# Side-chain recognition between a minibinder and a UPF0102 protein

The target is the UPF0102 protein B0I18_103170, from Bacteroidota: MSKHNELGKNGEILACQFLINKGHTIIATNYRSGHREIDIISLDGAILVFSEIKARSGYQFGFPEEAVHYRKQQHLKEAAMAYLEANDSEQPIRFDVIAILIKAGKAAEIVHFEDAFY

The starting design is a minibinder of 70 residues: MRVRFDELARPHLAEWLRRDIAYLEAYRRRHGPDPEVERRLRNARRGLEGDDAAFKIGIADFFLAPPLPD

This is the structural model for those sequences.
């Protein structure tokens, strides 16, 4: 597995553990519907939560690649709608972002942005 | 939006804000004044000075704000 795939997979595992420790029930990871993806689908009580994971390792000059995400919000919303239709769900929903800084294979910092966008 | 993190991470997050300030200052020198850059600098600086609400806004800006044009 390449280093890029390992970083993304590692961040997803850490985010799931983080959410479980916060009391979420994990419903699915890497959900795909057509070309749309949802990193994590979970339950926070009665709320169905769709989370995007942003994982990074170490520092580089500037912070260029990690700042480009507006189109990704739209894609996540579309994937969430596909999920809701496929499962006939009418639960209240929420979109979260979990940012994870990874150092030596472990989470150095985790920041949870609850209800990050509408 | 609520910004949540382990308070033990605060010194490390503060270091990220300091680096973001350096980036934003370099951007301003290169491209001149920009209202979005000034807003981000203000929140990050106030956050580092002890304003917890500004700190969380600065962290959200760092992770979530759209990229500044070249």

The site spans target strands bearing V97, A99, L101 and E109 through E114, together with nearby loops and helices. The binder lays a short strand alongside target H112 and E114 and brings its first and third helices against the adjoining surface.

All structures and binding effects here are computed, and none is measured. Each candidate is made from the current lead, the best design so far, and compared with it. Swaps are always in the binder.

## R to E at position 19

Once R to E at position 19 is introduced, the design is predicted to bind more tightly. Both side chains rest against target Y59 from the first helix, so the charge reversal brings no new partner. Elsewhere, binder Y23 now meets target F61 and binder F63 meets target R56, suggesting an indirect benefit. This candidate becomes the current lead.

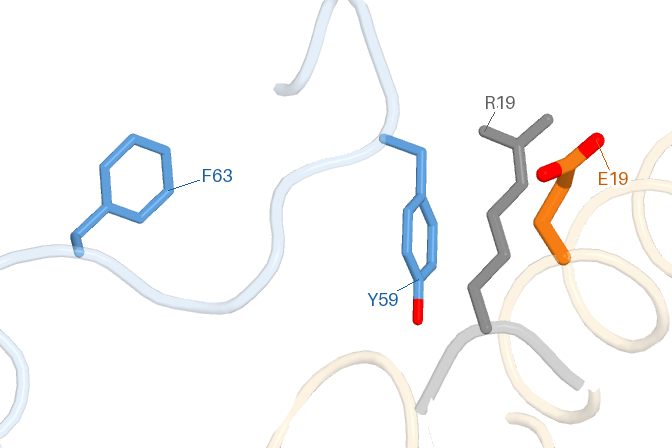
R to E at position 19 is shown near target Y59 and F63, with the old side chain gray, the new one orange and target residues blue. The close-ups each come from a single predicted structure, whose polar contacts are dashed; the text goes by what most predictions agree on, which may be fewer bonds.

## L to E at position 64

Scoring L to E at position 64 suggests far poorer binding in the model. The leucine, in the third helix, covers target V97 and F113; with glutamate, the binder cannot be placed reliably. A carboxylate is probably too costly to bury against these nonpolar residues.

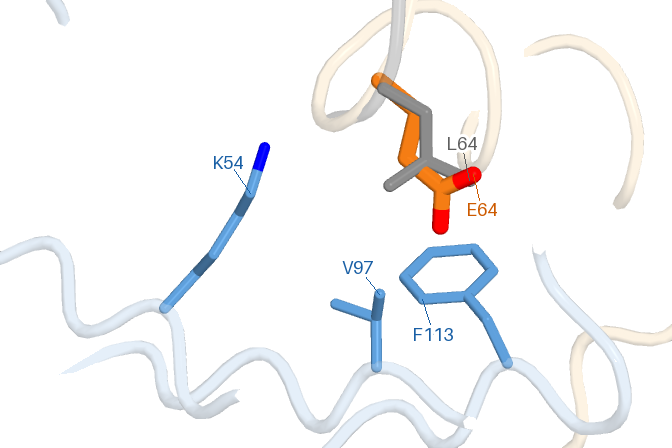
L to E at position 64 is overlaid on the earlier pose, beside target K54, V97 and F113.

## A to F at position 60

Once A to F at position 60 is in the sequence, affinity is expected to be lower. Alanine in the third helix already touches target F113, and phenylalanine reaches nothing further. The ring may crowd a space suited to a methyl group.

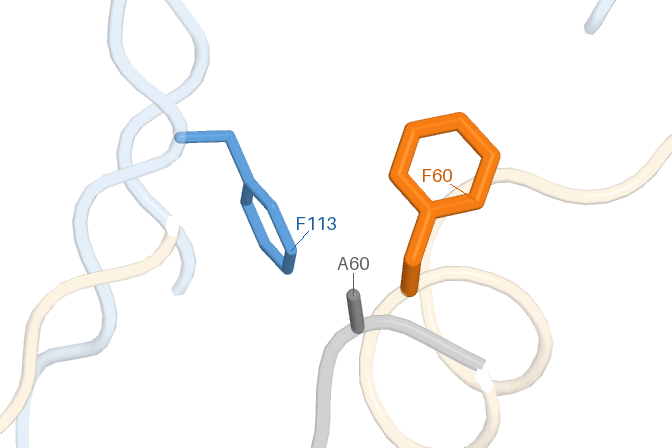
A to F at position 60 is shown with target F113.

## E to R at position 15 and P to V at position 67

When introduced together, E to R at position 15 and P to V at position 67 impair predicted binding. In the first helix, arginine gives up the glutamate's faint contact with target K103, perhaps through charge repulsion. In the tail, valine keeps the proline's contact with target E66 and adds target A67. The cost cannot be assigned to either swap.

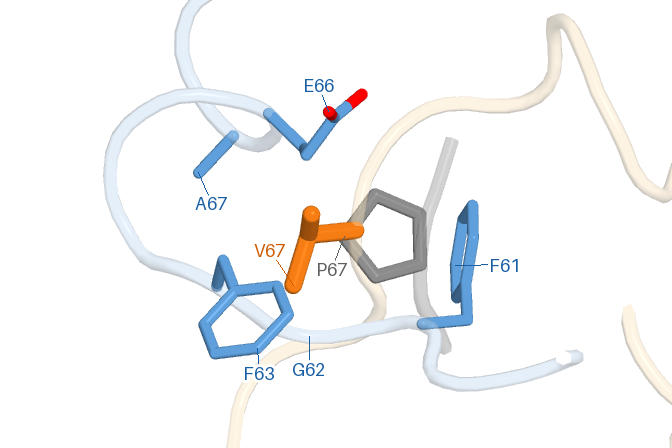
P to V at position 67 appears beside target F61, E66 and A67.

## M to L at position 1

With M to L at position 1, the design becomes a weaker binder in the prediction. The terminal methionine lies across target F113, D115 and A116. Leucine misses target D115, and binder Y23 parts from target F61. A branched chain may follow this surface less well than flexible methionine.

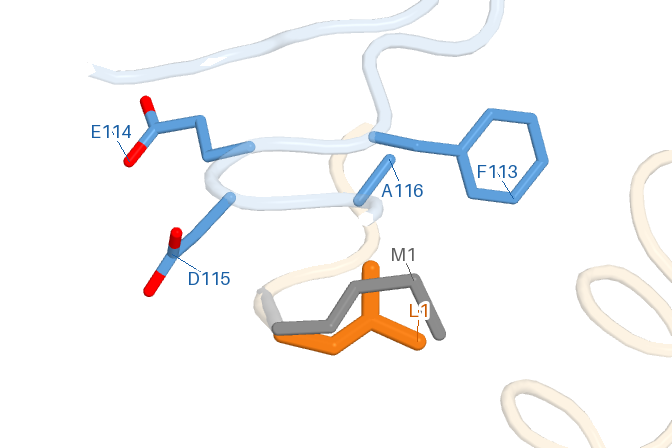
M to L at position 1 is shown with target F113 through A116.

## F to D at position 63

Scoring F to D at position 63 points to much poorer predicted binding. From the third helix, the ring spans target R56, A99, L101 and F113, whereas aspartate yields no dependable model of the complex. Despite the nearby arginine, this largely nonpolar patch seems to reject a negative charge.

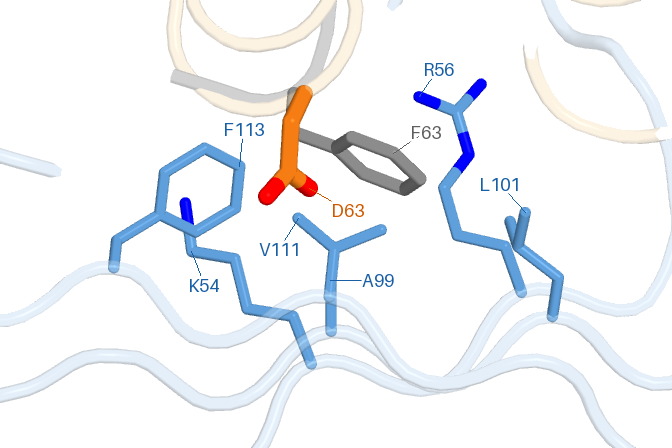
F to D at position 63 is overlaid on the earlier pose, among target R56, A99, L101 and F113.

## I to S at position 59

Once I to S at position 59 is in place, computed affinity is far lower. Isoleucine in the third helix sits against target F113, which serine only grazes. Binder H12 also loses its hydrogen bond to target E109, and binder F63 leaves target L101. Removing nonpolar bulk here may unsettle both contacting helices.

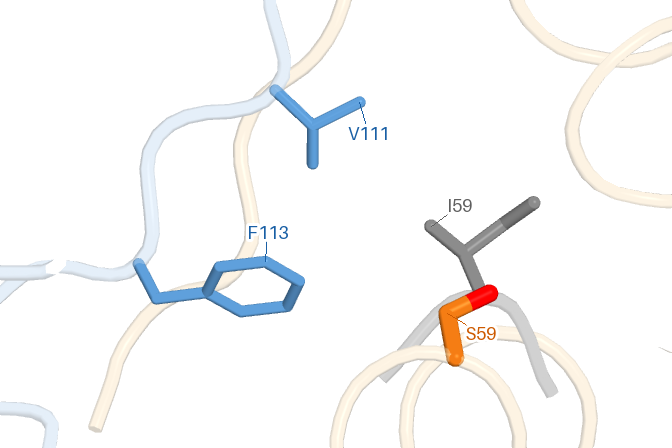
I to S at position 59 appears with target V111 and F113.

## F to D at position 62 and F to R at position 63

In this binder, F to D at position 62 and F to R at position 63 severely impair modelled binding. The first ring lies against target R56 and Y59, the second against target R56, A99, L101 and F113. With both replaced by charges, no trustworthy bound arrangement emerges. Lost hydrophobic packing is a likely cause, though each swap's share is unknown.

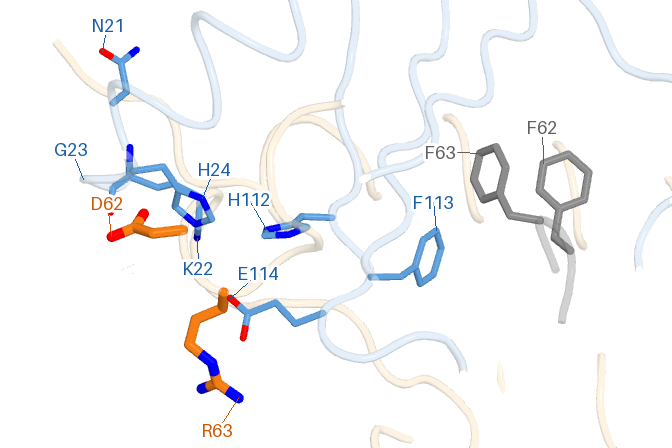
F to D at position 62 and F to R at position 63 are overlaid on the earlier pose, with target K22, H112, F113 and E114.

## P to G at position 67

Once P to G at position 67 is introduced, predicted binding is neither appreciably tighter nor weaker. The tail's contact with target E66 fades, and binder A60 leaves target F113. In possible compensation, binder W16 reaches target K103, while binder F62 gains target L101 and a backbone hydrogen bond to target R56. The current lead keeps proline.

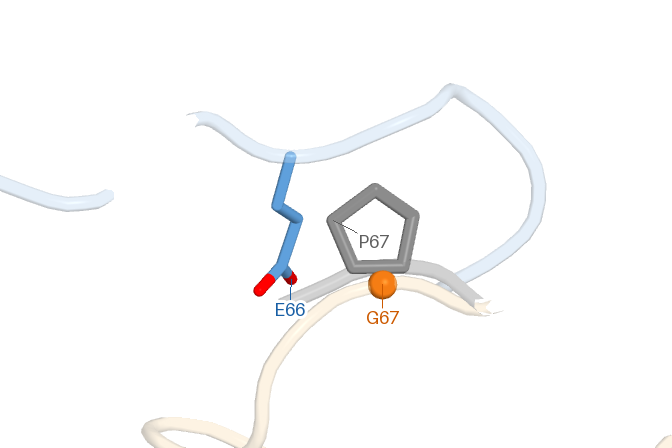
P to G at position 67 is shown near target E66, with the old binder overlaid on the new pose.

## R to Y at position 4 and D to P at position 6

Modelling R to Y at position 4 with D to P at position 6 suggests poorer binding. In the strand, tyrosine retains the backbone hydrogen bond to target H112 and packing against target E114, but forfeits arginine's salt bridge to that glutamate. In the following loop, proline brushes target I110, where aspartate has no stable partner. Either the lost ion pair or a constrained backbone could be responsible.

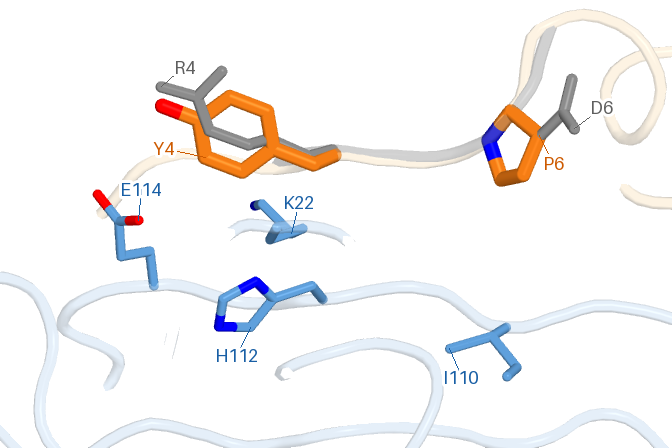
R to Y at position 4 and D to P at position 6 appear with target K22, I110, H112 and E114.

## R to Y at position 4 and L to S at position 8

Once R to Y at position 4 and L to S at position 8 are in the sequence, affinity is predicted to be higher. Tyrosine again gives up the salt bridge, but here it packs against target K22, replacing a close approach of two positive charges. Serine in the first helix skims target E109, unlike the leucine, and binder L13 gains target L101.

Neither swap is tested alone, although the contrast with the previous candidate casts suspicion on its proline. Both are carried into the current lead.

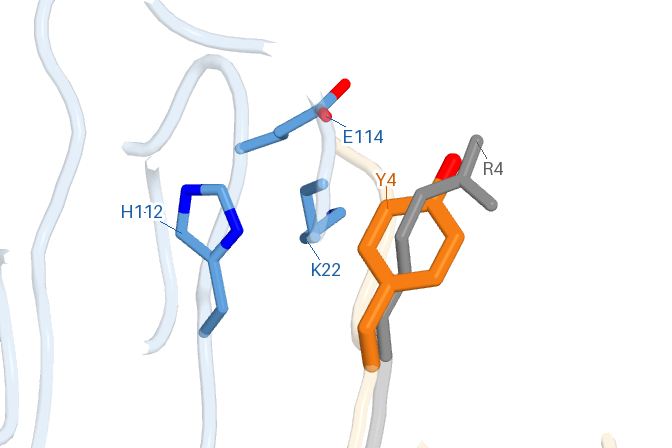
R to Y at position 4 is shown with target K22, H112 and E114.

## A to L at position 9 and R to Y at position 40

When introduced together, A to L at position 9 and R to Y at position 40 sharply impair predicted binding. Leucine meets target E109 as alanine does, while position 40, in the second helix, loses a marginal contact with target F61. Binder L13 leaves target L101, and binder W16 leaves target R56 and G58. The larger leucine may displace the first helix, but its effect is not isolated.

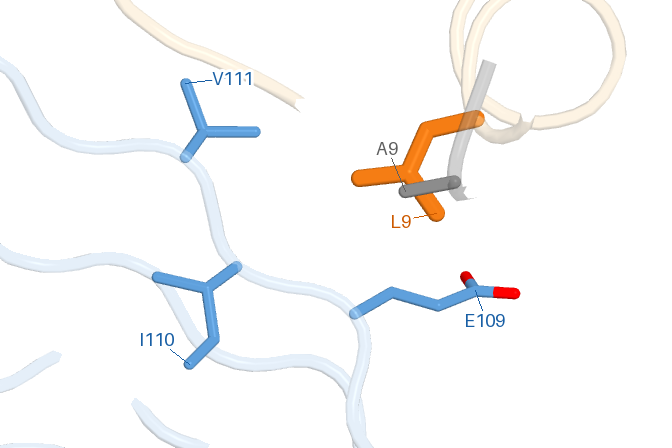
A to L at position 9 appears beside target E109, I110 and V111.

## M to R at position 1

With M to R at position 1, the design is expected to become a much weaker binder. Arginine donates a hydrogen bond to the backbone of target A116 but abandons methionine's packing across target F113, D115 and A116. The polar link appears to be a poor substitute.

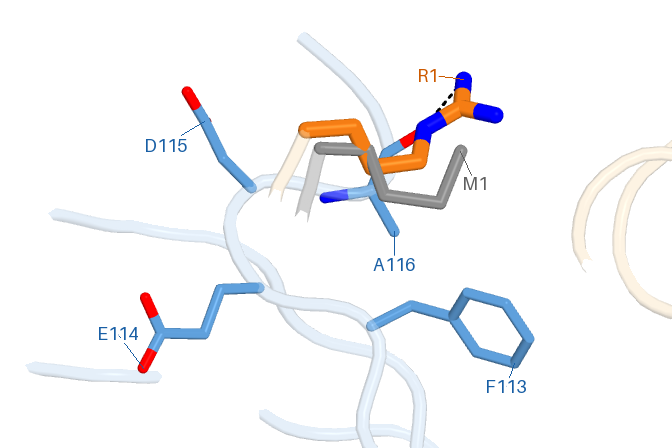
M to R at position 1 is shown with target F113 through A116.

## F to V at position 63 and P to I at position 66

Scoring F to V at position 63 with P to I at position 66 suggests essentially unchanged binding in the model. Valine keeps target A99 and F113, trading target R56 and L101 for K54 and the target's own F63. Isoleucine in the tail just reaches target H69, where proline has no lasting contact. Gains and losses elsewhere may balance, and neither swap is kept.

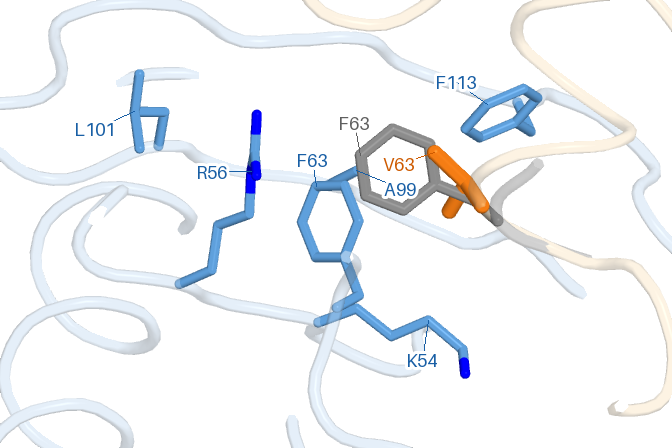
F to V at position 63 appears among target K54, R56, F63, A99, L101 and F113.

## F to V at position 62

Once F to V at position 62 is in the sequence, computed affinity is higher. Both residues lean on target Y59 from the third helix, so the contacts do not explain the gain. A compact nonpolar group may simply fit more easily. The valine joins the current lead.

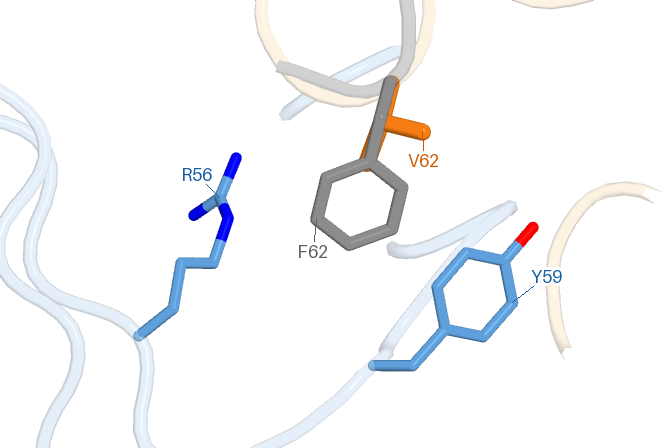
F to V at position 62 is shown with target R56 and Y59.

## R to Y at position 2 and R to L at position 40

In this binder, R to Y at position 2 and R to L at position 40 are predicted to impair binding. The strand's backbone hydrogen bond to target E114 survives, and leucine grazes target F61 where arginine has no regular partner. Binder Y4 gains target K22, while binder H12 loses target K103. These small shifts leave the decline unexplained.

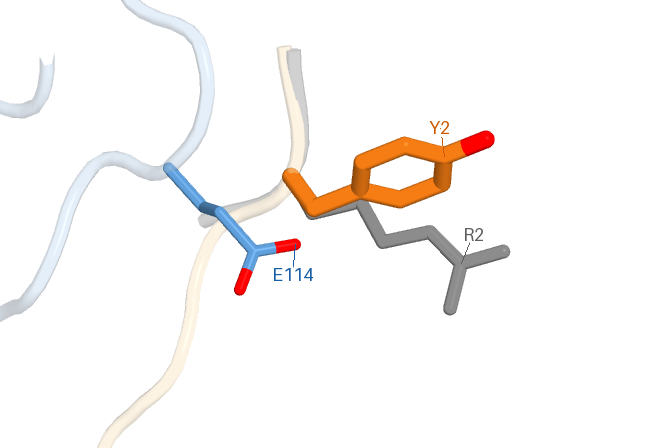
R to Y at position 2 appears beside target E114.

## E to D at position 49 and F to Y at position 63

Once E to D at position 49 and F to Y at position 63 are introduced, modelled binding weakens. Position 49, in the second helix, has no consistent target contact either way. Tyrosine keeps target A99 and F113, loses target L101, and hydrogen bonds to target R56 and, backbone to backbone, target V68.

Despite further new contacts, binder H12 and E15 both part from target K103, breaking the glutamate's salt bridge. The losses may outweigh the gains, though neither swap can be singled out.

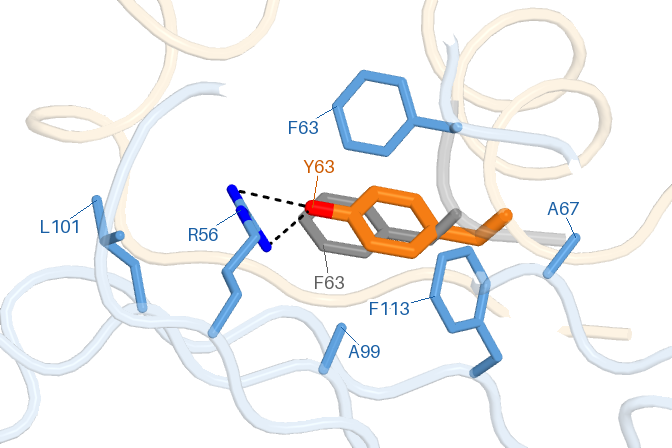
F to Y at position 63 is shown among target R56, A99, L101 and F113.

## M to Y at position 1

Modelling M to Y at position 1 suggests far poorer binding. Tyrosine loses methionine's contact with target F113 and only skims target E114, D115 and A116. Binder W16 and Y23 find extra partners, but binder P67 leaves target E66. The rigid ring seems unable to settle where methionine does.

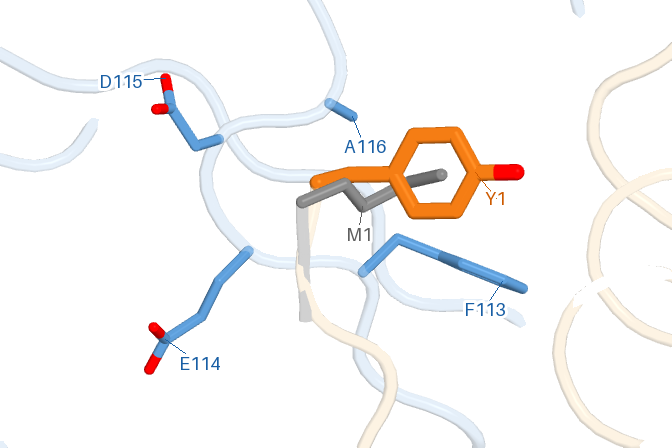
M to Y at position 1 appears with target F113 through A116.

## F to S at position 63

Once F to S at position 63 is in the sequence, predicted affinity is about the same. Serine still touches target F113 and makes a backbone hydrogen bond with target R56, but no longer covers target A99 or L101. Binder Y4 and W16 gain contacts as binder L13 and I59 lose some, so the interface appears to adjust around a small neutral residue. The swap is not kept.

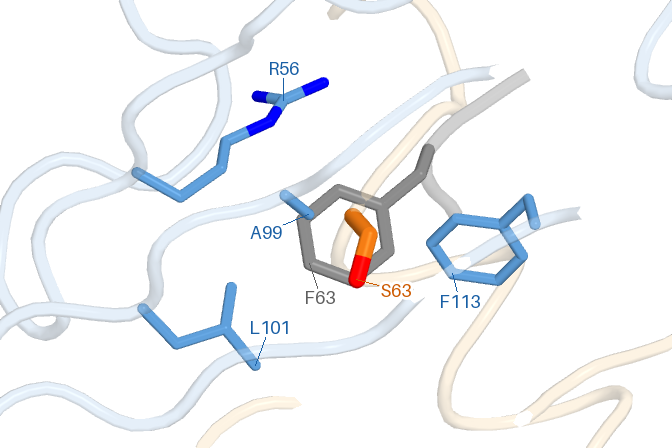
F to S at position 63 is shown with target R56, A99, L101 and F113.

## The resulting design

The best design overall carries R to Y at position 4, L to S at position 8, R to E at position 19 and F to V at position 62. It is predicted to bind far better than the start, with a confidently modelled interface.

Its sequence is: MRVYFDESARPHLAEWLREDIAYLEAYRRRHGPDPEVERRLRNARRGLEGDDAAFKIGIADVFLAPPLPD

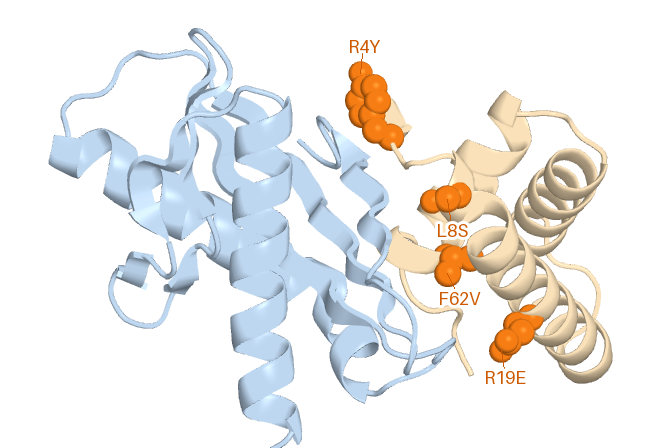
The whole complex shows the target in pale blue, the binder in pale orange and side chains that differ from the start as orange spheres.

## What this target wants from a binder

The predictions favor a nonpolar enclosure around target F113, supplied by binder M1, V3, I59, A60, F63 and L64. Among the residues tried, they prefer flexible methionine at position 1, hydrophobic bulk at 59 and 64, and small alanine at 60. Position 63 is more permissive, accepting serine and, in a paired swap, valine, although the candidate with tyrosine fares worse.

Around this core, binder positions 2 and 4 pair through their backbones with the target strand, and tyrosine at 4 is favored in combination with serine at 8. The first helix sets L13 and W16 against target L101, H12 against target E109 and E15 against target K103. Beside target Y59, the models prefer glutamate to arginine at binder position 19 and valine to phenylalanine at 62.

The predictions argue against charge at binder positions 63 and 64, serine at 59, a large ring at 60, and leucine, arginine or tyrosine at 1. Proline at 6 and extra bulk at 9 also deserve caution, though the evidence for each comes only from paired swaps.